Recognizing an exposed turn on a bacterial CoA ligase

An exposed protein turn that mixes proline and glycine with charged and aromatic residues poses an awkward chemical problem. Its nonpolar surfaces can be covered, but every charge or backbone carbonyl buried along with them gives up water and needs a new partner. Such a site was the subject here, on the bacterial 3-[(3aS,4S,7aS)-7a-methyl-1,5-dioxo-octahydro-1H-inden-4-yl]propanoyl:CoA ligase, and the binder was an antibody Fv.

Target sequence: MIISGGENIYPAEVESVMLGHPDVAEAALIGVPDPEWGEVGRAIVVRRPGSALTEAELLAYLRSRLASYKVPKFVVFVEDLPKTGAGKIDRAMLRRCYGNQ

Starting antibody: VH: QVQLVQSGSEVKKPGASVTVSCKASGYTFTNGSMHWVRQAPGQGLEWIGWIKIRDDTPNYGQKFEDRVSMTRETSISTAYMELRSLRSDDTAVYYCLTYVHDGGLMEDYWGQGTLVTVSS VL: DIQMTQSPSTLSASVGDRVTITCRASQTVSDWLAWYQQKPGKAPNILIYKASNLMNGVPARFSGGGSGTEFTLTISGLQPDDFATYYCQQSYPTTVTFGQGTKVEIK

Predicted starting complex, target first:
């Protein structure tokens, strides 16, 4: 759970909306510190092969489908998401690699 | 009734240090950040830095990072800014500033300001 | 740090005028730009956040626009209460920078 301006943001909700985009293959949302909101979302996104999806386009897509405070401040496009030995997204590694702005 | 109450005016000599305190009330102090902003006489606003209250993690403006320390004491809902190696051009009103959110609406709250005068 | 440059530095206007203040960032700040108003002897207060969102209680004659590196604050139909100094402020990514300010004076 991410708390932005005292409001709860549940990563699974935002990730589900991101995965609805045809050019998104995988997505994870983590919380990062923010000067004005305390904490905001950073989206870590794997695009489908050959996609030219931009940060601005993904953010516009999310703005039309989510309440304003739930929209991530940042989008990072990566080739792969880190996985645990069980094959699940390694959220501890994501926070370690992308948890600082 | 969110309120930020700052410590009183200070007169310092060049080379000294000053600490300004900011006591917060009317909101959950540990959920927020505290910013420090200064304004020299007749000049604009200058951001100094901010501290994440929950984990005591500061973020300083590049101009200040070698001379400033920001801390807080959660038990008394008070934030502190120390500025070291004072120069005459550090003479300014120093403000603490926080953002408080209610139902998705943001409000800024400023302390009353603390005048720090640096003179030989 | 990101530099924020406002223009003009001073603006003389009459009640009823439409005024526009410009803010330029040295690099992209996405839409993480705010506008503050400050009256003499008072602390500032925020008018607009995230480029175009009016704070609660701010009159509709205020509007914000732009993204990336270029932003505007527009006052449509200037009122006596609007004679003040205005600052833009960026908060992207984790640092905060104010513009140098624009003083709006009564003509």
């Amino acid at each position: 759970m991410i708390i932005s301006g005292g409001e709860n943001i549940y990563p699974a909700e935002v990730e589900s909306v991101m995965l609805g985009h045809p050019d998104v293959a995988e997505a994870a949302l983590i919380g990062v510190p923010d000067p004005e909101w305390g904490e905001v979302g950073r989206a870590i996104v794997v695009r489908r092969p050959g996609s030219a999806l931009t940060e601005a386009e993904l953010l516009a897509y999310l703005r039309s489908r989510l309440a304003s405070y739930k929209v991530p401040k940042f989008v990072v496009f990566v080739e792969d998401l880190p996985k645990t030995g069980a094959g699940k997204i390694d959220r501890a590694m994501l926070r370690r690699c992308y948890g600082n702005q | 009734q969110v309120q930020l109450v700052q410590s009183g005016s200070e007169v310092k000599k060049p080379g000294a240090s000053v600490t300004v305190s900011c006591k917060a009330s009317g909101y959950t102090f540990t959920n927020g950040s505290m910013h420090w902003v200064r304004q020299a006489p007749g000049q604009g606003l200058e951001w100094i830095g901010w501290i994440k209250i929950r984990d005591d993690t500061p973020n300083y403006g590049q101009k200040f990072e070698d001379r400033v320390s920001m801390t807080r004491e959660t038990s008394i809902s008070t934030a502190y800014m120390e500025l070291r190696s004072l120069r005459s051009d550090d003479t300014a009103v120093y403000y603490c500033l926080t953002y408080v959110h209610d139902g998705g609406l943001m409000e800024d709250y400023w302390g009353q300001g603390t005048l720090v005068t640096v003179s030989s | 740090d990101i530099q924020m440059t406002q223009s003009p530095s001073t603006l003389s206007a009459s009640v009823g005028d439409r005024v526009t203040i410009t803010c330029r960032a040295s690099q992209t700040v996405s839409d993480w730009l705010a506008w503050y108003q400050q009256k003499p002897g008072k602390a500032p207060n925020i008018l607009i956040y995230k480029a175009s969102n009016l704070m609660n209680g701010v009159p509709a004659r205020f509007s914000g626009g732009g993204s990336g590196t270029e932003f505007t604050l527009t006052i449509s139909g200037l009122q006596p209460d609007d004679f003040a100094t205005y600052y833009c402020q960026q908060s992207y990514p984790t640092t905060v920078t104010f513009g140098q300010g624009t003083k709006v004076e009564i003509k």

All structures and outcomes described here were a model's predictions, not laboratory measurements. Numbering runs sequentially along each chain. Antibody residues are marked heavy or light, and all others belong to the target.

At the start, heavy Trp50 lay against the target's Pro33, Asp34 and Pro35, while heavy Ser33 and heavy His35 hydrogen bonded to the Pro35 backbone. Heavy Tyr99 and light Ser91 met Glu36, and the light chain also covered Trp37, Lys73 and Phe74. This antibody was the first template, the best design so far, against which a new design was judged.

The first design changed light aspartate 31 to proline and light serine 91 to leucine. The aspartate had formed a salt bridge with Arg63, and the serine, in CDR-L3, had hydrogen bonded to Glu36 and, through its backbone, to Lys73. Predicted affinity was lower, and no reliable pose emerged. Both replacements removed polar partners of charged target residues, so either could have been responsible.

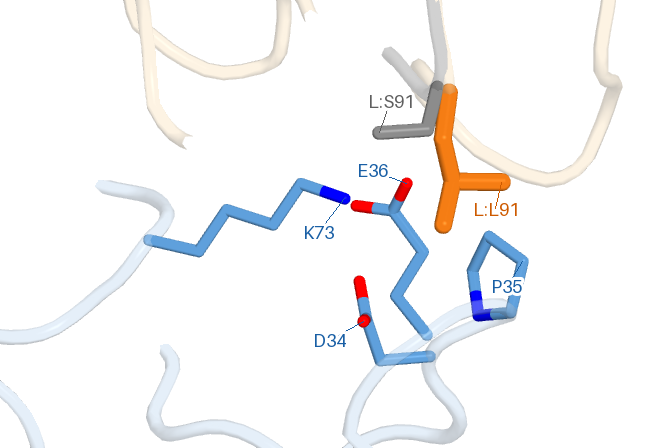
Light serine 91 to leucine, overlaid on the template's pose near Glu36 and Lys73, with the old side chain gray, the new one orange and target residues blue. Here and below, any dashes link polar atoms that lie close in one sampled model; only those that persist from model to model count as bonds in the text.

In CDR-H3, heavy histidine 101 was changed to valine and heavy glycine 104 to histidine. The original histidine had rested on Gly5 and Trp37, while the glycine grazed Glu7 and Trp37. The pair lowered predicted affinity and left the binding mode uncertain. Valine may have been a poor substitute for a flat ring beside the target's tryptophan.

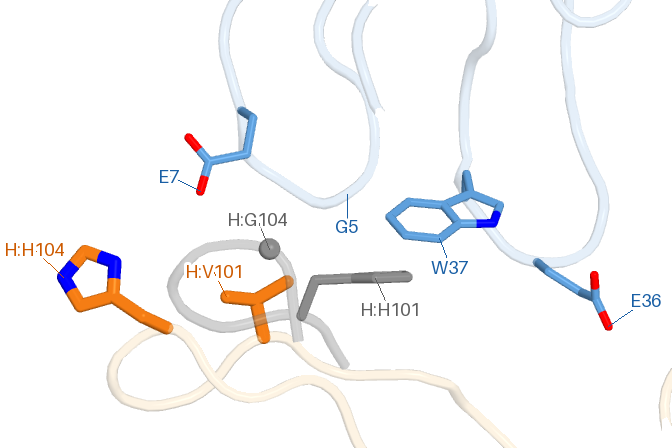
Heavy histidine 101 to valine and glycine 104 to histidine, overlaid on the template's pose near Gly5, Glu7 and Trp37.

Next came heavy serine 33 to threonine and heavy methionine 106 to arginine. The serine had bonded to the Pro35 backbone, and the methionine, in CDR-H3, had no lasting contact. Predicted affinity was higher, and this design became the template. Threonine kept the hydrogen bond, while arginine formed a salt bridge with Glu36, which light Tyr49 now also hydrogen bonded. Compensating that carboxylate plausibly outweighed the contacts lost, including the bridge to Arg63.

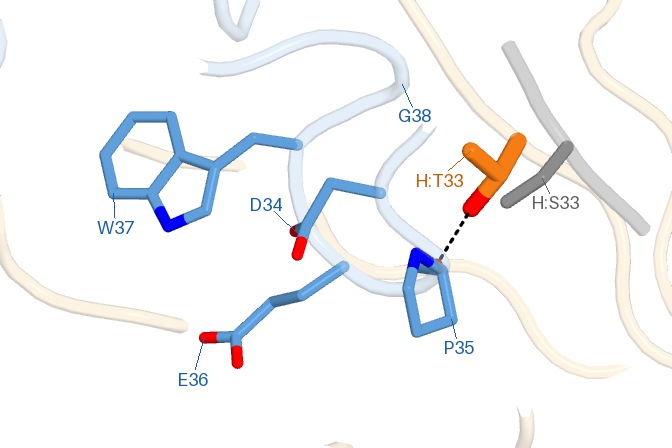
Heavy serine 33 to threonine beside Pro35 and Glu36.

Heavy asparagine 31, which touched Gly6, was then changed to aspartate, together with light tyrosine 49 to arginine at the framework position bonded to Glu36. Predicted affinity was essentially unchanged, and the template stayed. Aspartate still touched Gly6, but arginine found no steady partner. The tyrosine's bond seemed dispensable here, perhaps because Glu36 had other partners.

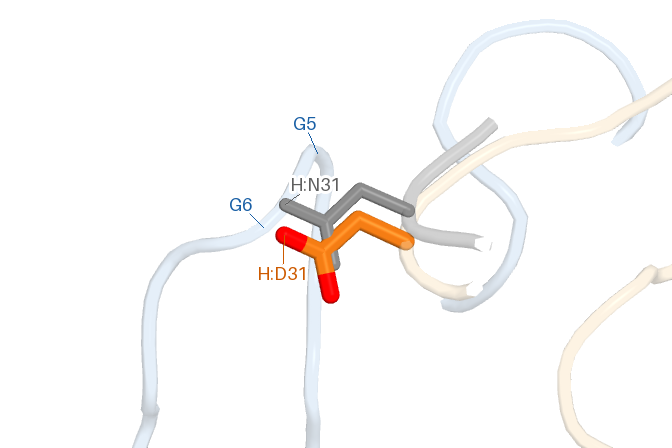
Heavy asparagine 31 to aspartate beside Gly5 and Gly6.

Another design combined heavy lysine 52 to aspartate with heavy aspartate 108 to glutamate. The lysine, in CDR-H2, had lain against Gly38, whereas the aspartate made no regular contact. Predicted affinity fell sharply, with no dependable pose. A new negative charge near the target's Glu39 was a likely cause, although the two mutations were not separated.

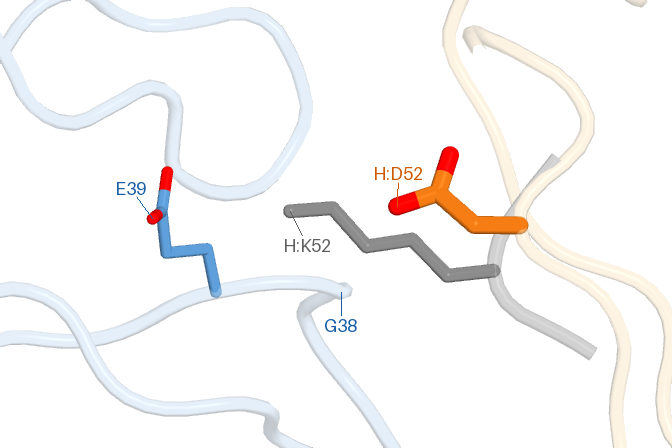
Heavy lysine 52 to aspartate, overlaid on the template's pose near Gly38 and Glu39.

In CDR-L3, light proline 93 was changed to threonine and light threonine 94 to glycine. Both had touched the terminal Gln101, and the proline also met Phe74. This design had higher predicted affinity and became the template. The new threonine stayed on Phe74, both new residues hydrogen bonded to Gln101, and the light Tyr92 backbone gained a bond to Lys73. A more pliable loop may have aligned these polar groups better.

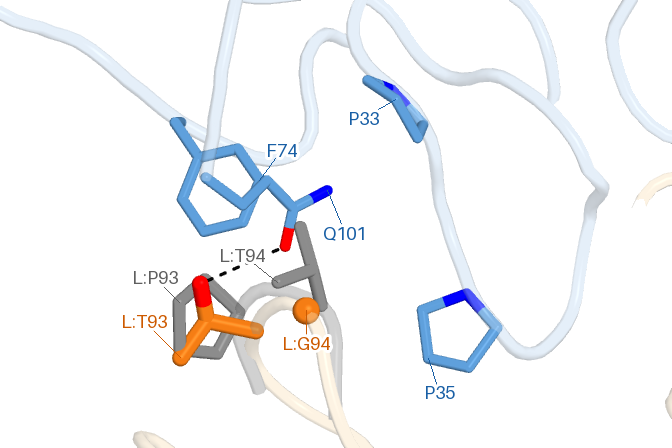
Light proline 93 to threonine and threonine 94 to glycine near Phe74 and Gln101.

Heavy arginine 106 to leucine was paired with light tyrosine 92 to threonine. The arginine had bridged to Glu36, and the tyrosine had covered Phe74 while its backbone bonded to Lys73. The result was a much lower predicted affinity and no settled pose. Losing a charge pair and an aromatic contact together probably weakened both parts of the site.

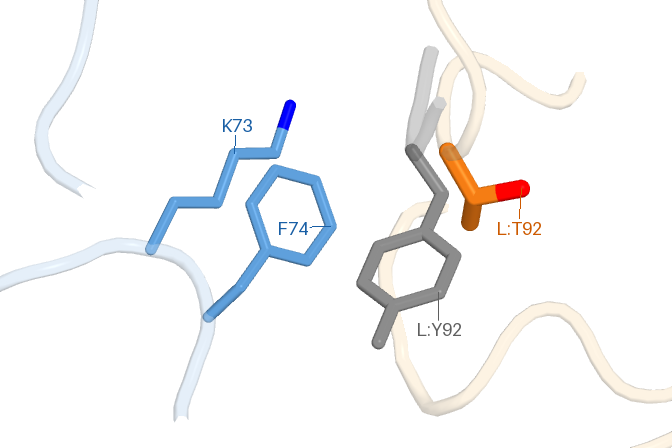
Light tyrosine 92 to threonine, overlaid on the template's pose near Lys73 and Phe74.

The following design changed heavy tyrosine 99 to aspartate and light tryptophan 32 to glutamine. Both rings had flanked Glu36, the tyrosine also touching Pro35 and the tryptophan Lys73. Predicted affinity was far lower, and the antibody could not be placed with confidence. Two broad packing surfaces were gone, and aspartate would be expected to repel Glu36.

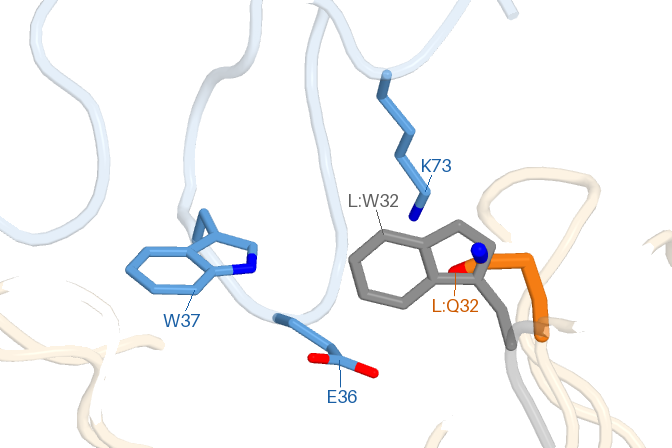
Light tryptophan 32 to glutamine, overlaid on the template's pose near Glu36, Trp37 and Lys73.

Heavy arginine 106, the salt bridge partner of Glu36, was returned to methionine alongside light tryptophan 32 to tyrosine, at the CDR-L1 position spanning Glu36 and Lys73. Predicted affinity dropped. Methionine only brushed Glu36, the new tyrosine held just Lys73, and light Tyr49 lost its grip on Glu36. The glutamate had apparently been left short of partners.

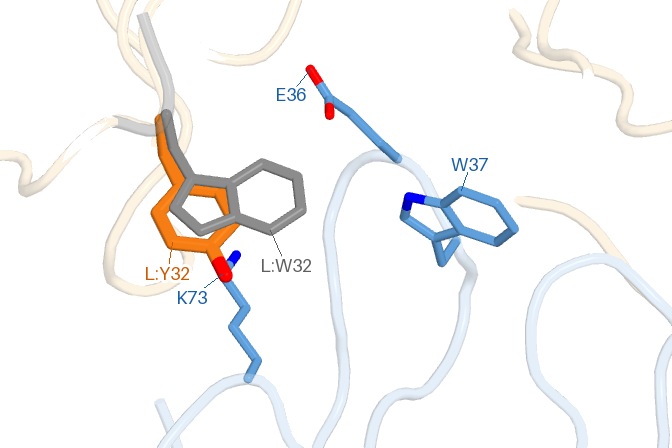
Light tryptophan 32 to tyrosine near Glu36, Trp37 and Lys73.

Light tyrosine 49 to arginine was tried again, now with light tyrosine 92 to valine. The former had bonded to Glu36, and the latter had engaged Lys73 and Phe74. A large fall in predicted affinity followed. Arginine again found no partner, and valine touched Phe74 but lost the backbone bond to Lys73. Since the arginine had been tolerated on an earlier template, suspicion fell mainly on the valine.

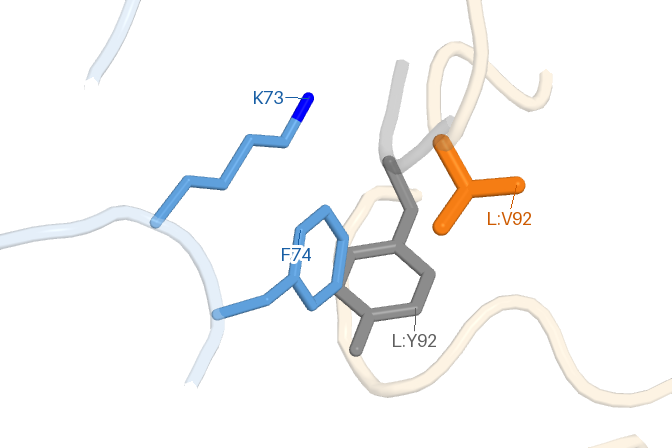
Light tyrosine 92 to valine beside Lys73 and Phe74.

In CDR-H2, heavy tryptophan 50 was changed to lysine and heavy arginine 54 to leucine. The tryptophan had covered Pro33 through Pro35, and the arginine had touched Ile3. Predicted affinity was much lower, without a convincing pose. Proline rings pack well on aromatic faces, which a flexible lysine probably could not imitate, though the leucine may also have contributed.

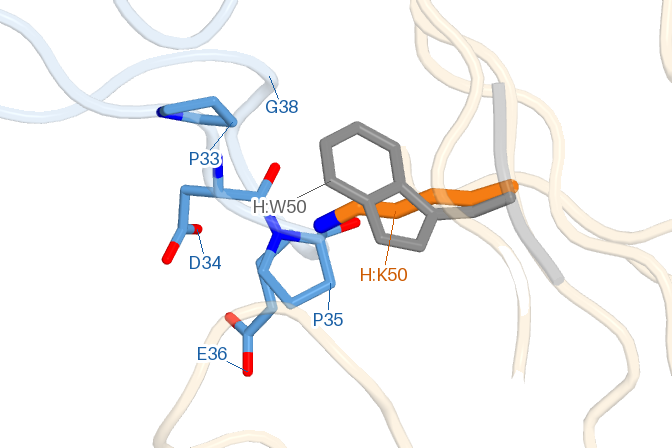
Heavy tryptophan 50 to lysine, overlaid on the template's pose near Pro33, Asp34 and Pro35.

Heavy tyrosine 99 to lysine was combined with heavy arginine 106 to methionine, replacing the ring against Pro35 and Glu36 and the charge paired with Glu36. This gave lower predicted affinity. Lysine touched Glu36 without a salt bridge, and both methionine and light Tyr49 were disengaged. A positive charge at one position did not appear to substitute for one at the other.

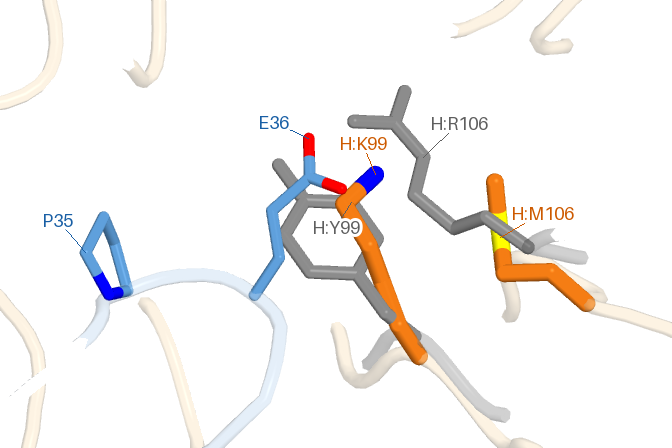
Heavy tyrosine 99 to lysine and arginine 106 to methionine beside Pro35 and Glu36.

Heavy tyrosine 99 to lysine, at the same contact with Pro35 and Glu36, was also paired with light threonine 95 to leucine, where there had been no steady contact. Predicted affinity came out lower. Leucine stayed clear, and lysine did bridge to Glu36, but it left Pro35, and heavy Thr33 and light Tyr49 lost their hydrogen bonds. An added charge pair seemingly could not repay the disturbed fit.

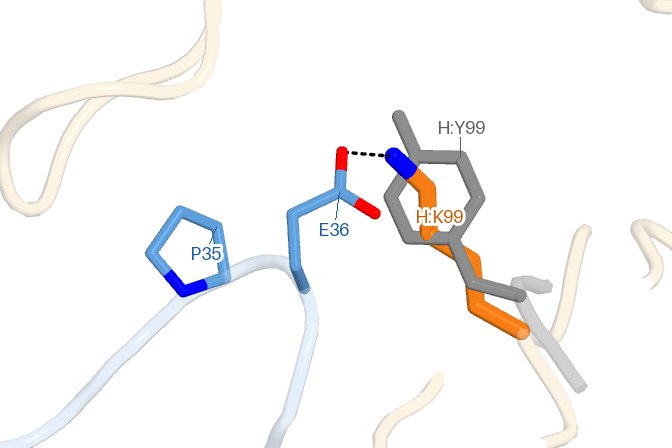
Heavy tyrosine 99 to lysine beside Pro35 and Glu36.

Heavy lysine 52 was next changed to asparagine, with heavy glycine 104 to phenylalanine. The lysine had by now bridged to Glu39 as well as touching Gly38, and the glycine skimmed Trp37. Predicted affinity rose, making this the template. Asparagine hydrogen bonded to the Gly38 backbone, and heavy Trp50 and heavy His101 gained packing on Gly38 and Glu36 respectively. A short neutral amide may have allowed a closer approach. Phenylalanine made no steady contact, leaving its role unexplained.

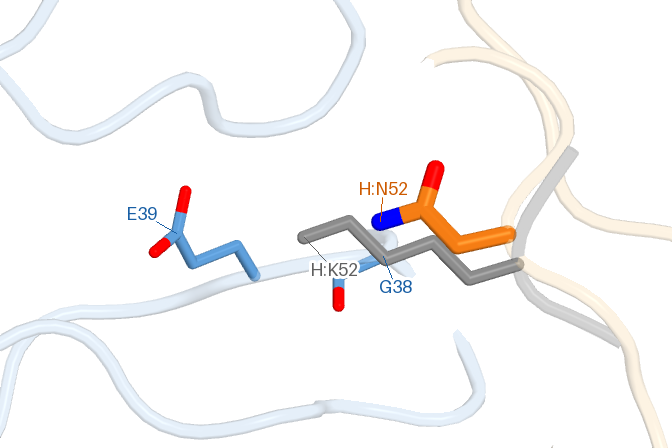
Heavy lysine 52 to asparagine beside Gly38 and Glu39.

Heavy glutamate 107 to phenylalanine, at a position without lasting target contact, accompanied light tryptophan 32 to tyrosine, against Glu36 and Lys73. Predicted affinity was far lower, and no pose could be trusted. The contacts offered little explanation, although the glutamate might have supported the shape of CDR-H3.

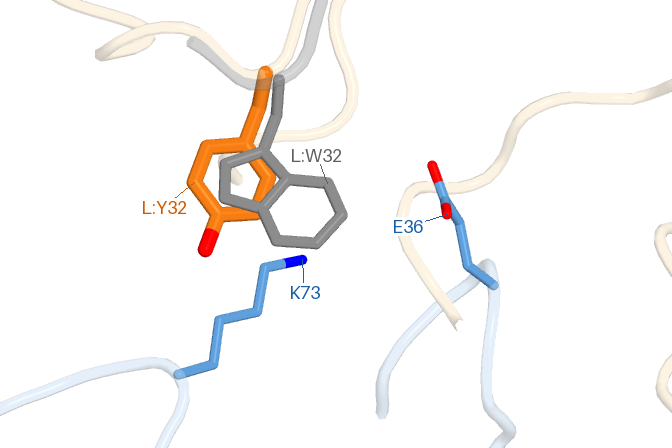
Light tryptophan 32 to tyrosine, overlaid on the template's pose near Glu36 and Lys73.

A further design changed heavy asparagine 59 to aspartate and light serine 91 to asparagine. The original asparagine had scarcely reached Pro33, while the serine bonded to Glu36 and Lys73. Predicted affinity declined steeply, and the pose was unresolved. As with leucine earlier, a larger side chain may not have fitted the serine's place, but neither replacement was tested alone.

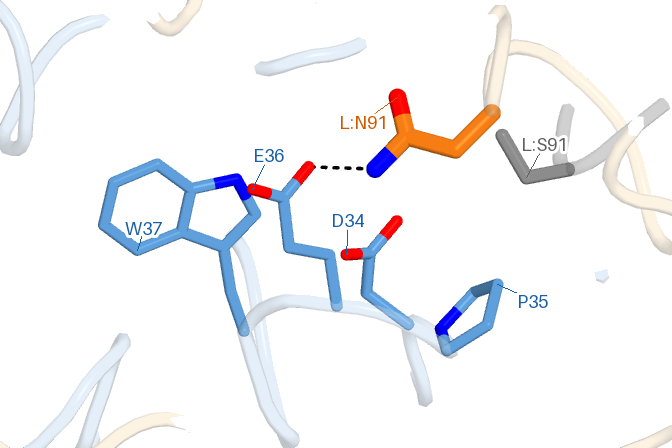
Light serine 91 to asparagine near Asp34, Pro35, Glu36 and Trp37.

Heavy leucine 105, which had no regular contact, was changed to glycine, along with light tryptophan 32 to tyrosine beside Glu36 and Lys73. Predicted affinity held about level, and the template was kept. Tyrosine retained Lys73, but both it and light Ser91 lost contact with Glu36. The smaller ring therefore seemed tolerable, suggesting that its companion mutations had driven the earlier losses.

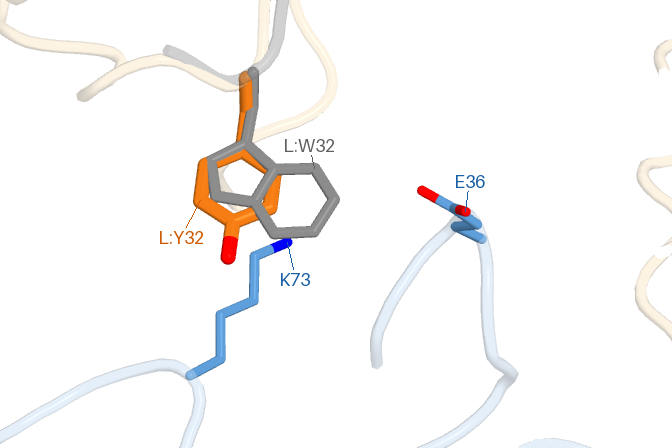
Light tryptophan 32 to tyrosine beside Glu36 and Lys73.

Heavy arginine 106 to isoleucine was also joined to light tryptophan 32 to tyrosine. Both original residues had touched Glu36, the arginine through a salt bridge, and the tryptophan had also met Lys73. Predicted affinity was lower. Isoleucine packed against Glu36 but could not pair with its charge, and tyrosine again held only Lys73. The missing salt bridge was the likelier cause.

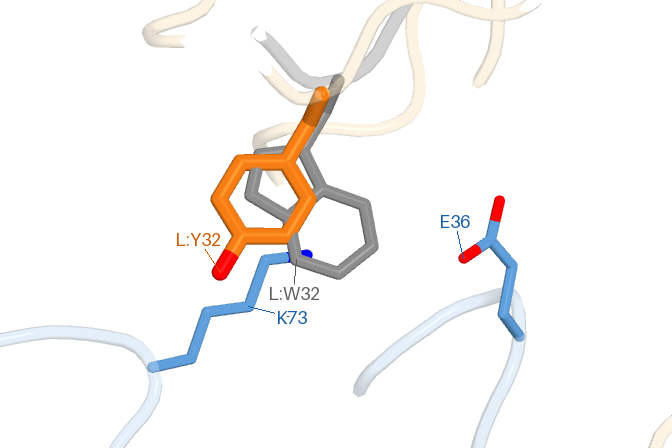
Light tryptophan 32 to tyrosine near Glu36 and Lys73.

The best design overall was thus the template carrying heavy Thr33, Asn52, Phe104 and Arg106 with light Thr93 and Gly94. Its predicted affinity was far higher than at the start, and its interface was modelled with confidence.

Final antibody: VH: QVQLVQSGSEVKKPGASVTVSCKASGYTFTNGTMHWVRQAPGQGLEWIGWINIRDDTPNYGQKFEDRVSMTRETSISTAYMELRSLRSDDTAVYYCLTYVHDGFLREDYWGQGTLVTVSS VL: DIQMTQSPSTLSASVGDRVTITCRASQTVSDWLAWYQQKPGKAPNILIYKASNLMNGVPARFSGGGSGTEFTLTISGLQPDDFATYYCQQSYTGTVTFGQGTKVEIK

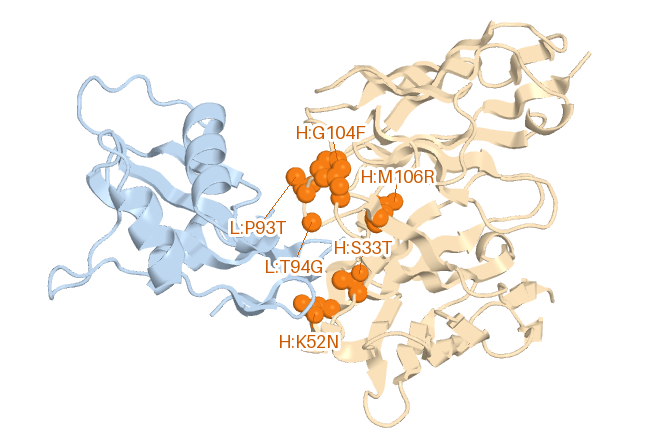
The final complex, with the target pale blue, the antibody pale orange and side chains that differ from the start as orange spheres.

The predictions favored a binder organized around the target's Pro35 and Glu36. Pro35 suited aromatic cover from heavy Trp50 and heavy Tyr99, with its backbone bonded by heavy Thr33 and heavy His35. Glu36 suited a positive charge at heavy position 106 and nearby hydrogen bond donors, including the small light Ser91. Around this center, the model preferred heavy His101 against Trp37, a neutral amide at heavy position 52 for the Gly38 backbone, an aromatic ring at light position 32 against Lys73, and light Tyr92 against Phe74. Light Thr93 and Gly94 accompanied a gain, although their Gln101 contacts did not persist in the final model.

Because mutations came in pairs, these preferences remained inferences. The predictions argued against acids near Glu36 or Glu39, nonpolar replacements for heavy Arg106, extra bulk at light position 91, and trading the rings at heavy positions 50 and 99 or light position 92 for nonaromatic side chains, even when the trade offered a salt bridge.